A lone phenylalanine was the only aromatic residue in the site on this target, a plasmid mobilization protein from Arcobacteraceae. The rest was a mostly helical surface rich in leucine and isoleucine, with polar residues among them. All structures and outcomes here were model predictions, so experiments might tell a different story.

Target sequence: MEKSEVEMKRKISREKYESKFIKKTLRFFPDDIEKIESEISKTNLSFNDFCIRAIMKRKIKSADEENFNRDLIYQINKIGINLNQIARAVNSKDRVAILTELVEIEKQLRELKNGS

Starting minibinder, 88 residues: SEADEFERRASRAARRIRTKEEAKRVLREIFDRLREELRAAGRPDPSLVDRVEASFLRIADRLKSVQSLRKLVLLAVKIVHAFMRARE

This is the structural model for those sequences.
Amino acid sequence: MEKSEVEMKRKISREKYESKFIKKTLRFFPDDIEKIESEISKTNLSFNDFCIRAIMKRKIKSADEENFNRDLIYQINKIGINLNQIARAVNSKDRVAILTELVEIEKQLRELKNGS
Amino acid sequence: SEADEFERRASRAARRIRTKEEAKRVLREIFDRLREELRAAGRPDPSLVDRVEASFLRIADRLKSVQSLRKLVLLAVKIVHAFMRARE
């Protein structure tokens, strides 16, 4: 078998294998890649397989989740401000009791963002 | 007391919520009660309550689970209960 036929077969086989994938390029800061390689060394995974498993497993907040969290904090602050104004308008000794309850309620409202 | 009776009834309604539309309806009823209580206390301007209600309704629009919706409504009940207790 001539060298050129063997080289052509290898080229065709390599191109077929690589066509199965869509390639993306990542850039890493040196400190980050050192940490990643240290973690990979604790496993039997290739760099590619480790990264894919880590990405597929990772919980990343969508833009909608970030907008929701920002909106939630804004609305809770508005609730607190407006309830405080209502409580001050109740001209009585009971204002302290109301404000004490409102502090706890605001705390529980903030916990809603944890997806409970 | 009237405050405790309200809390009991409103909390039962809150725990039975199964949809976002039910949560919003119950929230409106809860804040309607707060407007009534403030009017009885000589506070006729409902604009502050309107703003609180609007904020609760907006949060309800963004919540994904029934459990979160029920918790939100129960917190609204606690607010109104605190104001009612303060007048007793």

The binder met the target mainly through helices 3 and 4, with help from helix 2 and nearby loops. Each candidate was made from the incumbent, the best design up to that point, and compared with it.

Candidate 1 changed phenylalanine 83 to tyrosine, and its predicted recognition of the target was poorer. On binder helix 4, Phe83 had rested against target Ile86, Ala87, Val90 and Ile98. The variant could not be placed reliably, but such a nonpolar patch probably offered little to a hydroxyl that needed a hydrogen-bonding partner.

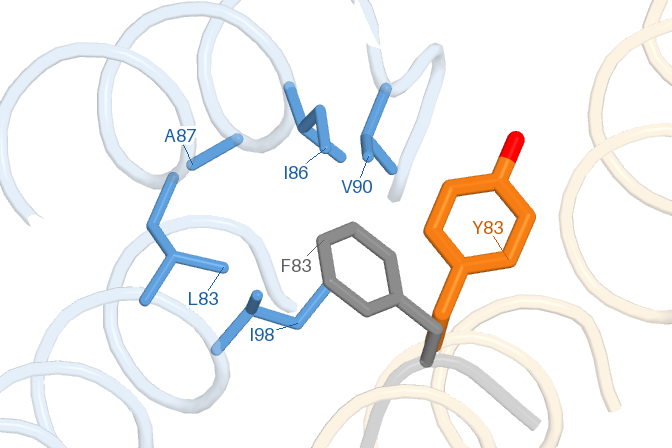
Phenylalanine 83 to tyrosine, with the old side chain in gray, the new one in orange, and target Leu83, Ile86, Ala87, Val90 and Ile98 in blue. Only one of the repeated predictions is pictured each time, with dashes for its possible hydrogen bonds; the text follows the consensus of the predictions, so the two can differ.

Once alanine 86 to lysine was present, in candidate 2, the binder's modelled hold loosened. Ala86, near the end of binder helix 4, had touched target Ile98. No trustworthy pose emerged, though a long, charged side chain seemed a poor match for that hydrophobic neighbor.

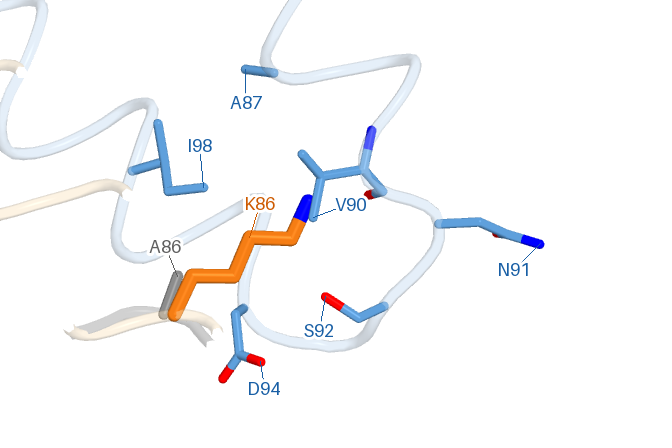
Alanine 86 to lysine, laid onto the incumbent's pose, with target Ala87, Val90, Asn91, Ser92, Asp94 and Ile98.

Introducing leucine 63 to valine in candidate 3 decreased the predicted affinity. From the loop between helices 3 and 4, binder Leu63 had leaned on target Phe68. The shorter valine may have fallen short of the ring, although its position was uncertain.

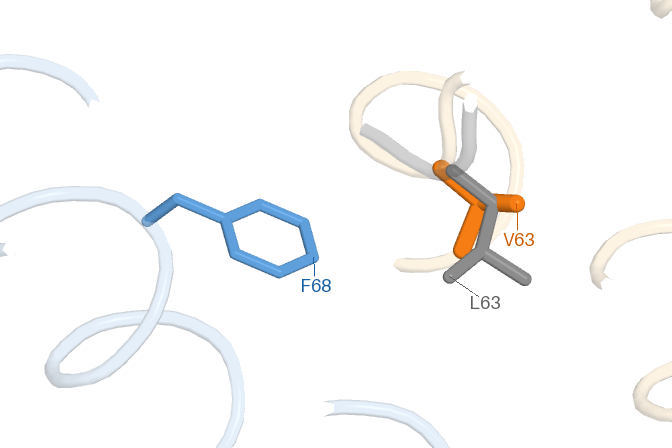
Leucine 63 to valine, beside target Phe68.

When phenylalanine 83 to valine was applied in candidate 4, computed binding went down. Valine kept the hydrophobic character of Phe83 but had much less surface to offer target Ile86, Ala87, Val90 and Ile98, and it gave no dependable complex. Together with the tyrosine result, this suggested that the patch preferred a side chain both large and wholly nonpolar.

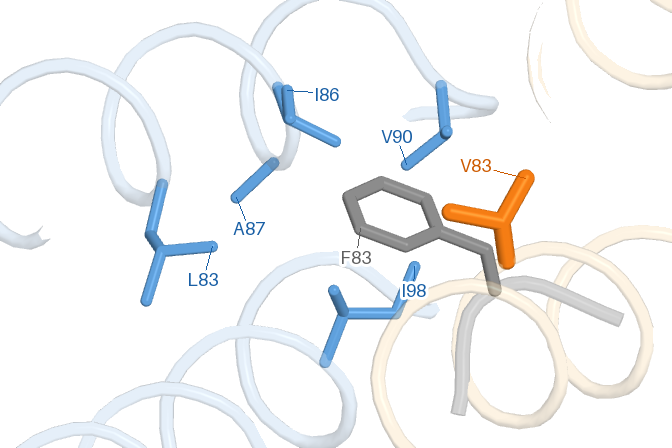
Phenylalanine 83 to valine, with target Leu83, Ile86, Ala87, Val90 and Ile98.

Candidate 5 carried leucine 75 to phenylalanine, and the computed verdict was detrimental. Leu75 on binder helix 4 had nestled against target Ile105, Gln108 and Leu109. A broad, rigid ring perhaps fitted less well there, but without a reliable pose that remained an inference.

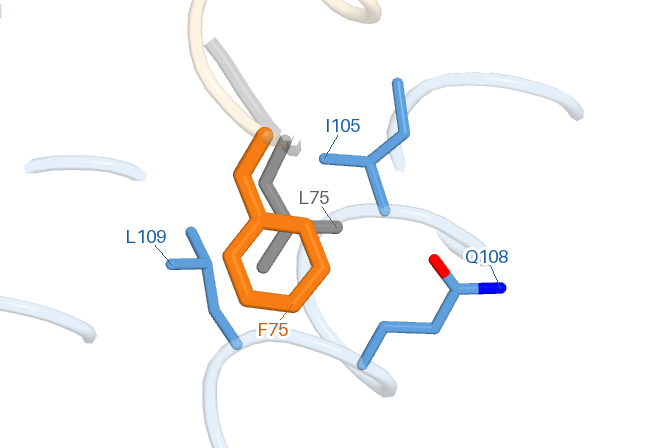
Leucine 75 to phenylalanine, with target Ile105, Gln108 and Leu109.

With alanine 86 to leucine, candidate 6 was predicted to grip the target worse. Whether leucine kept the alanine's contact with target Ile98 was unclear, since the docking was uncertain. A charged and a hydrophobic replacement had now both lost, which pointed to limited room as the shared problem.

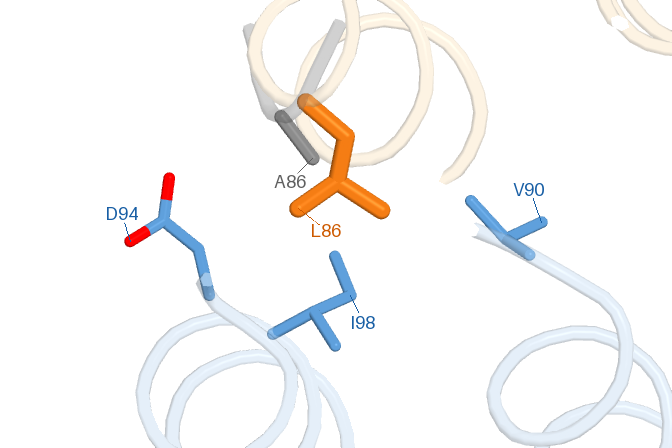
Alanine 86 to leucine, with target Val90, Asp94 and Ile98.

In candidate 7, the isoleucine 79 to leucine variant, modelled recognition was poorer. Ile79 on binder helix 4 had contacted target Leu83 and Ile105, and no convincing arrangement was found for its replacement. Because the two side chains were isomers, the position of the branch probably mattered.

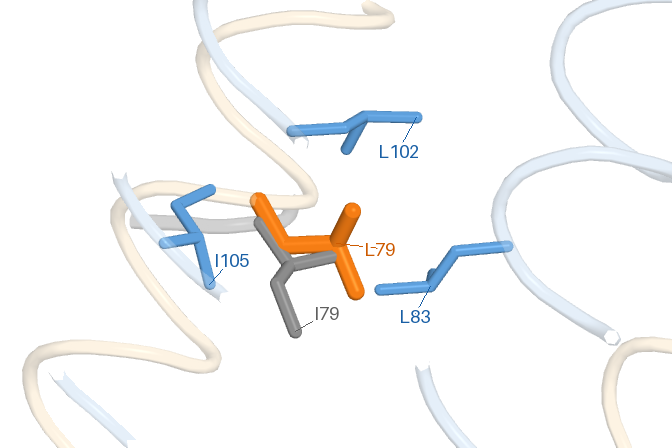
Isoleucine 79 to leucine, with target Leu83, Leu102 and Ile105.

With lysine 78 to phenylalanine present in candidate 8, the predicted hold loosened. Lys78 on binder helix 4 had lain against target Ile105 while hydrogen bonding to target Gln108. A phenyl ring could not supply that bond, a plausible cost, although the new geometry was unresolved.

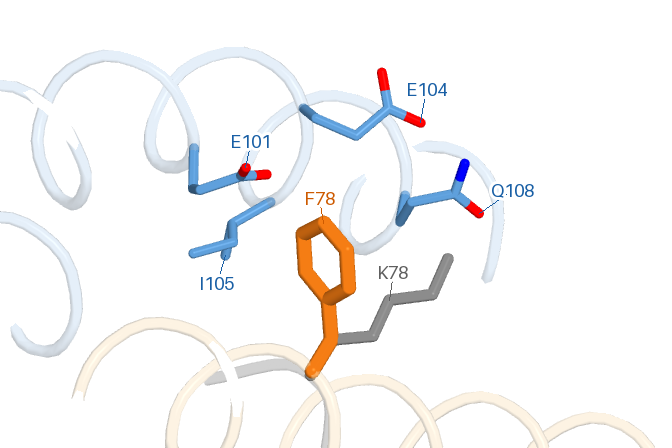
Lysine 78 to phenylalanine, with target Glu101, Glu104, Ile105 and Gln108.

Introducing arginine 43 to methionine in candidate 9 greatly increased the predicted affinity. In the loop between helices 2 and 3, binder Arg43 had touched only target Ala89, whereas methionine also reached target Ile86 and Val90. A flexible, uncharged side chain apparently suited this hydrophobic patch, covering it without the cost of pulling a charge out of water. This became the incumbent, and Met43 was carried forward.

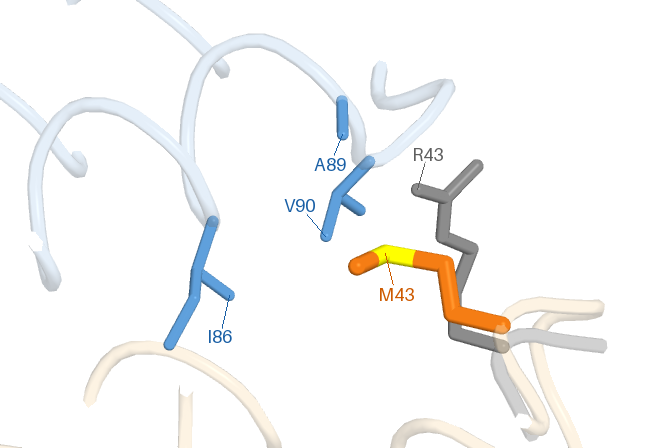
Arginine 43 to methionine, with target Ile86, Ala89 and Val90.

When valine 52 to alanine was applied in candidate 10, computed binding fell sharply. Val52 on binder helix 3 had sat against target Asn82 and Leu83. The variant had no credible pose, but trimming away two methyl groups may have left a hollow in the interface.

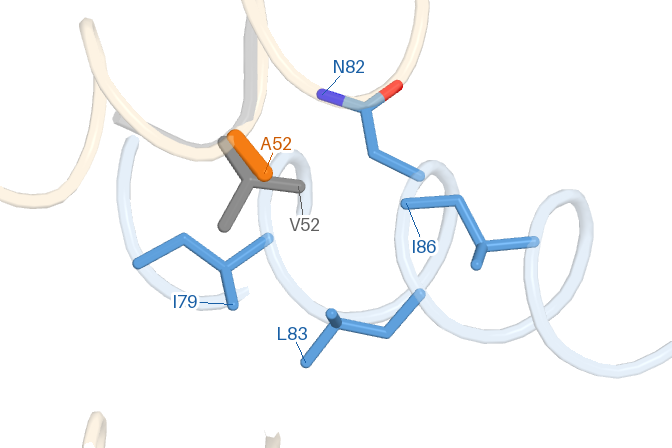
Valine 52 to alanine, with target Ile79, Asn82, Leu83 and Ile86.

For candidate 11, arginine 87 to leucine, the predicted verdict was strongly detrimental. Arg87, at the end of binder helix 4, had made no consistent contact with the target, and the variant could not be positioned with confidence. The contacts did not explain this loss.

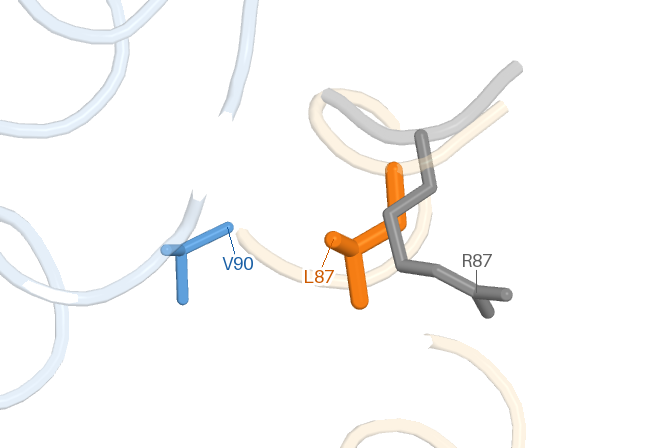
Arginine 87 to leucine, laid onto the incumbent's pose, with target Val90.

With leucine 48 to tyrosine, candidate 12 gripped the target better in the prediction. Leu48 on binder helix 3 had contacted target Gln85 and Ile86, and tyrosine kept those partners while adding target Asn82. A large ring with a polar tip plausibly suited this mix of amide and hydrocarbon. The design with Met43 and Tyr48 became the incumbent.

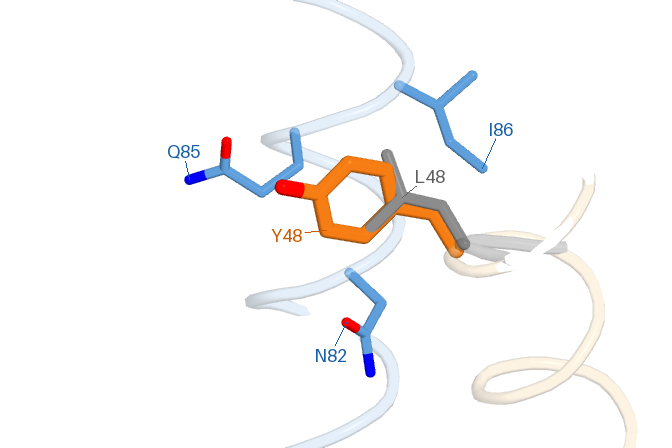
Leucine 48 to tyrosine, with target Asn82, Gln85 and Ile86.

In candidate 13, the arginine 51 to asparagine variant, predicted recognition was intact but no better. Both side chains reached from binder helix 3 to target Asn82, and asparagine added a hydrogen bond to it. Meanwhile, binder Ile79 lost a contact it had been making with target Leu102. The changes may have offset each other, and the incumbent stayed.

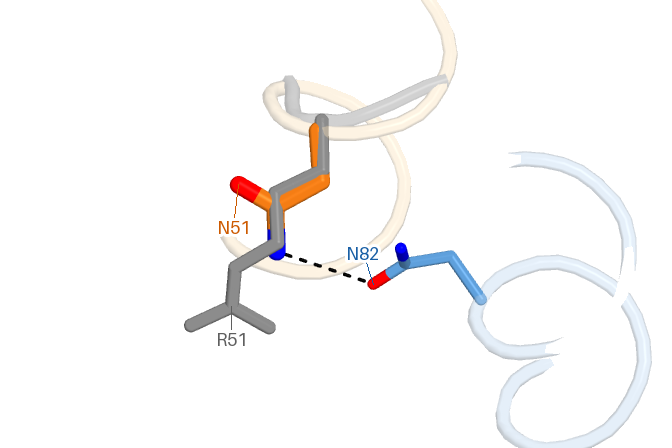
Arginine 51 to asparagine, beside target Asn82.

Candidate 14 combined valine 52 to alanine, lysine 64 to tyrosine, leucine 75 to methionine and alanine 82 to glycine, and its modelled hold loosened greatly. In the incumbent, Val52 had met target Asn82 and Leu83, and loop residue Lys64 had shared a backbone hydrogen bond with target Ser116. Binder Leu75 had contacted target Ile105, Gln108 and Leu109, and binder Ala82 had touched target Glu101. No reliable complex showed what survived. The mutation at 52 had already fared badly alone, but the others' shares could not be separated.

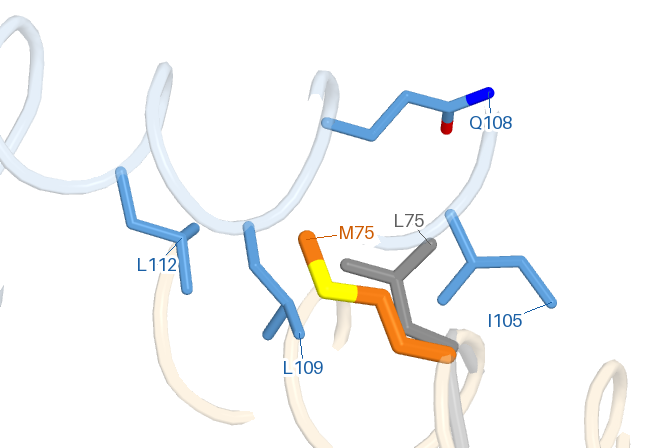
Leucine 75 to methionine, laid onto the incumbent's pose, with target Ile105, Gln108, Leu109 and Leu112.

Introducing serine 65 to threonine, leucine 75 to alanine, lysine 78 to aspartate and phenylalanine 83 to tyrosine in candidate 15 greatly decreased the predicted affinity. Binder loop residue Ser65 had only grazed target Gly115 and Ser116. Binder Leu75 and Lys78 had both covered target Ile105, while the patch under binder Phe83 by then included target Leu102. Disrupted packing along helix 4 was a reasonable guess, but the pose was uncertain and no single mutation could take the blame.

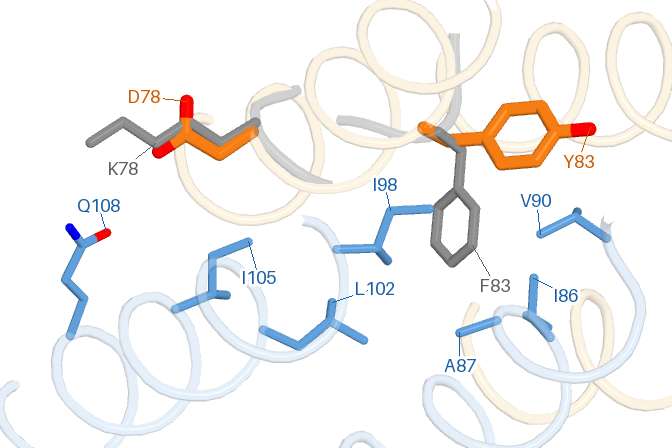
Phenylalanine 83 to tyrosine and lysine 78 to aspartate, with target Ile86, Ala87, Val90, Ile98, Leu102, Ile105 and Gln108.

When tyrosine 48 to leucine, arginine 51 to asparagine, arginine 62 to leucine and serine 65 to leucine were applied in candidate 16, computed binding went up. On binder helix 3, Leu62 gave up the arginine's salt bridge to target Asp71 but packed against that residue, kept target Phe68 and gained target Leu72. Binder Leu65 settled against target Ser116, with a hydrogen bond between their backbones. The restored Leu48 no longer reached target Asn82, though binder Asn51 touched it, and binder Ile79 and Phe83 both lost target Leu102.

Closer packing around binder positions 62 and 65 may have outweighed those losses, but neither mutation was tested alone. This became the incumbent, carrying Met43, Asn51, Leu62 and Leu65, with leucine back at 48.

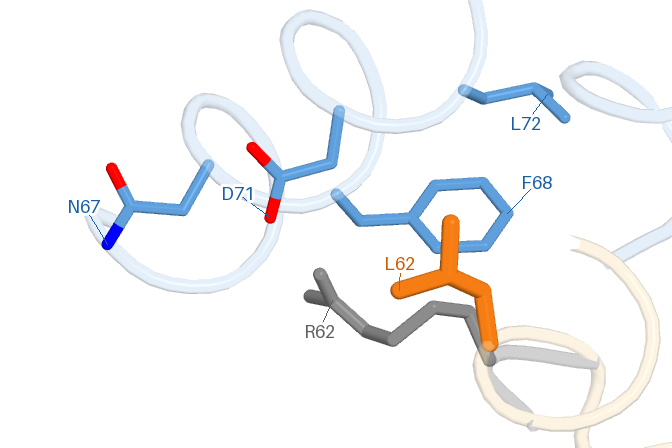
Arginine 62 to leucine, with target Asn67, Phe68, Asp71 and Leu72.

For candidate 17, leucine 62 to methionine, the computed verdict was inconsequential. Methionine met target Phe68, Asp71 and Leu72 just as leucine had, suggesting that either medium-sized hydrophobic side chain served. Leu62 was retained.

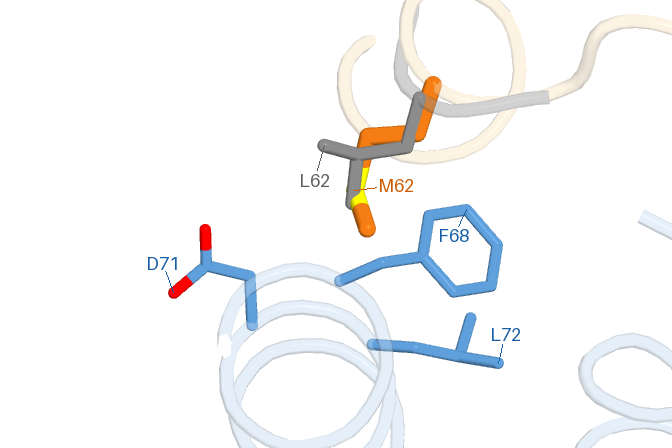
Leucine 62 to methionine, with target Phe68, Asp71 and Leu72.

With arginine 58 to glutamine, candidate 18 was predicted to grip the target about the same. Both residues lay against target Gln75 from binder helix 3, so the positive charge appeared dispensable. The incumbent kept Arg58.

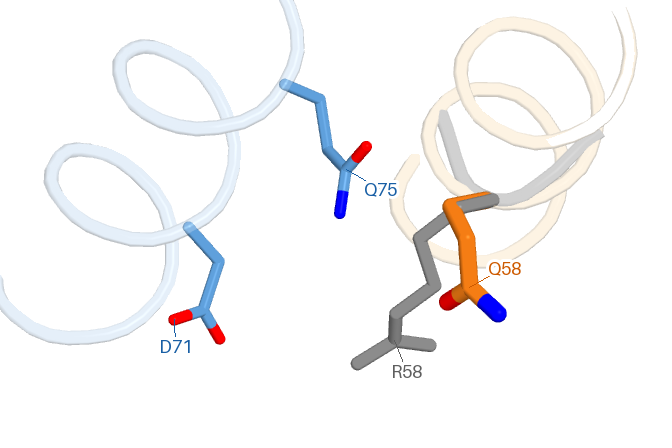
Arginine 58 to glutamine, with target Asp71 and Gln75.

In candidate 19, the asparagine 51 to histidine variant, modelled recognition was essentially unchanged. Histidine only brushed target Asn82, where asparagine had made fuller contact, which suggested that little depended on this side chain. The mutation was not kept.

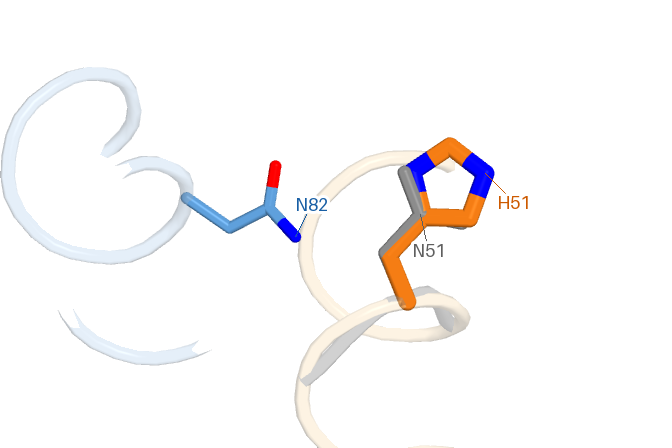
Asparagine 51 to histidine, beside target Asn82.

The best design overall was candidate 16, which ranked far above the start and had a confidently predicted interface. It differed from the start by arginine 43 to methionine, arginine 51 to asparagine, arginine 62 to leucine and serine 65 to leucine.

Final sequence: SEADEFERRASRAARRIRTKEEAKRVLREIFDRLREELRAAGMPDPSLVDNVEASFLRIADLLKLVQSLRKLVLLAVKIVHAFMRARE

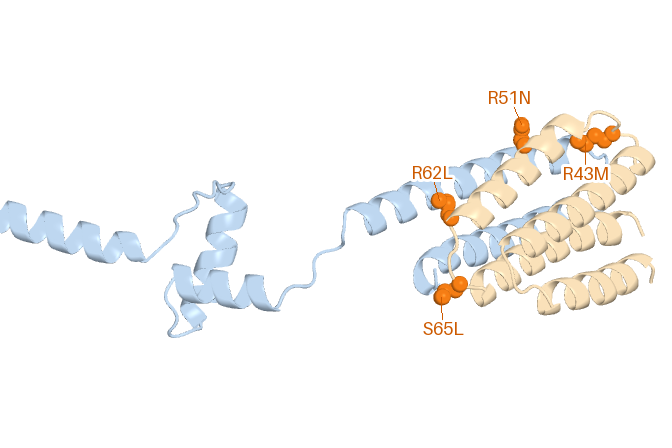
The whole final complex, with the target in pale blue, the binder in pale orange, and the side chains that differ from the start as orange spheres.

What the predictions favored against this target was closely fitted hydrophobic packing. On binder helix 4, that meant leucine at 75 and isoleucine at 79 against target Ile105, phenylalanine at 83 over target Ile86, Ala87 and Ile98, and a small alanine at 86. Elsewhere on the binder, they favored valine at 52 and leucine at 63, while methionine at 43 gave the largest gain from a single mutation. Leucines at 62 and 65 were supported as part of a combination, with methionine serving equally at 62. Tyrosine at 48 helped when tested alone, although the best design did without it.

Hydrogen bonds accompanied this packing, from binder Ser55 to target Gln75 and from binder Lys64, Leu65 and Ser68 to the backbone at the target's C-terminal end. Binder positions 51 and 58 tolerated the polar alternatives tried. The predictions argued against shrinking binder residues 52, 63 or 83, enlarging 86, shifting the branch at 79, adding a hydroxyl at 83, or placing phenylalanine at 75 or 78. They also favored keeping arginine over leucine at 87, even though it had no steady partner on the target.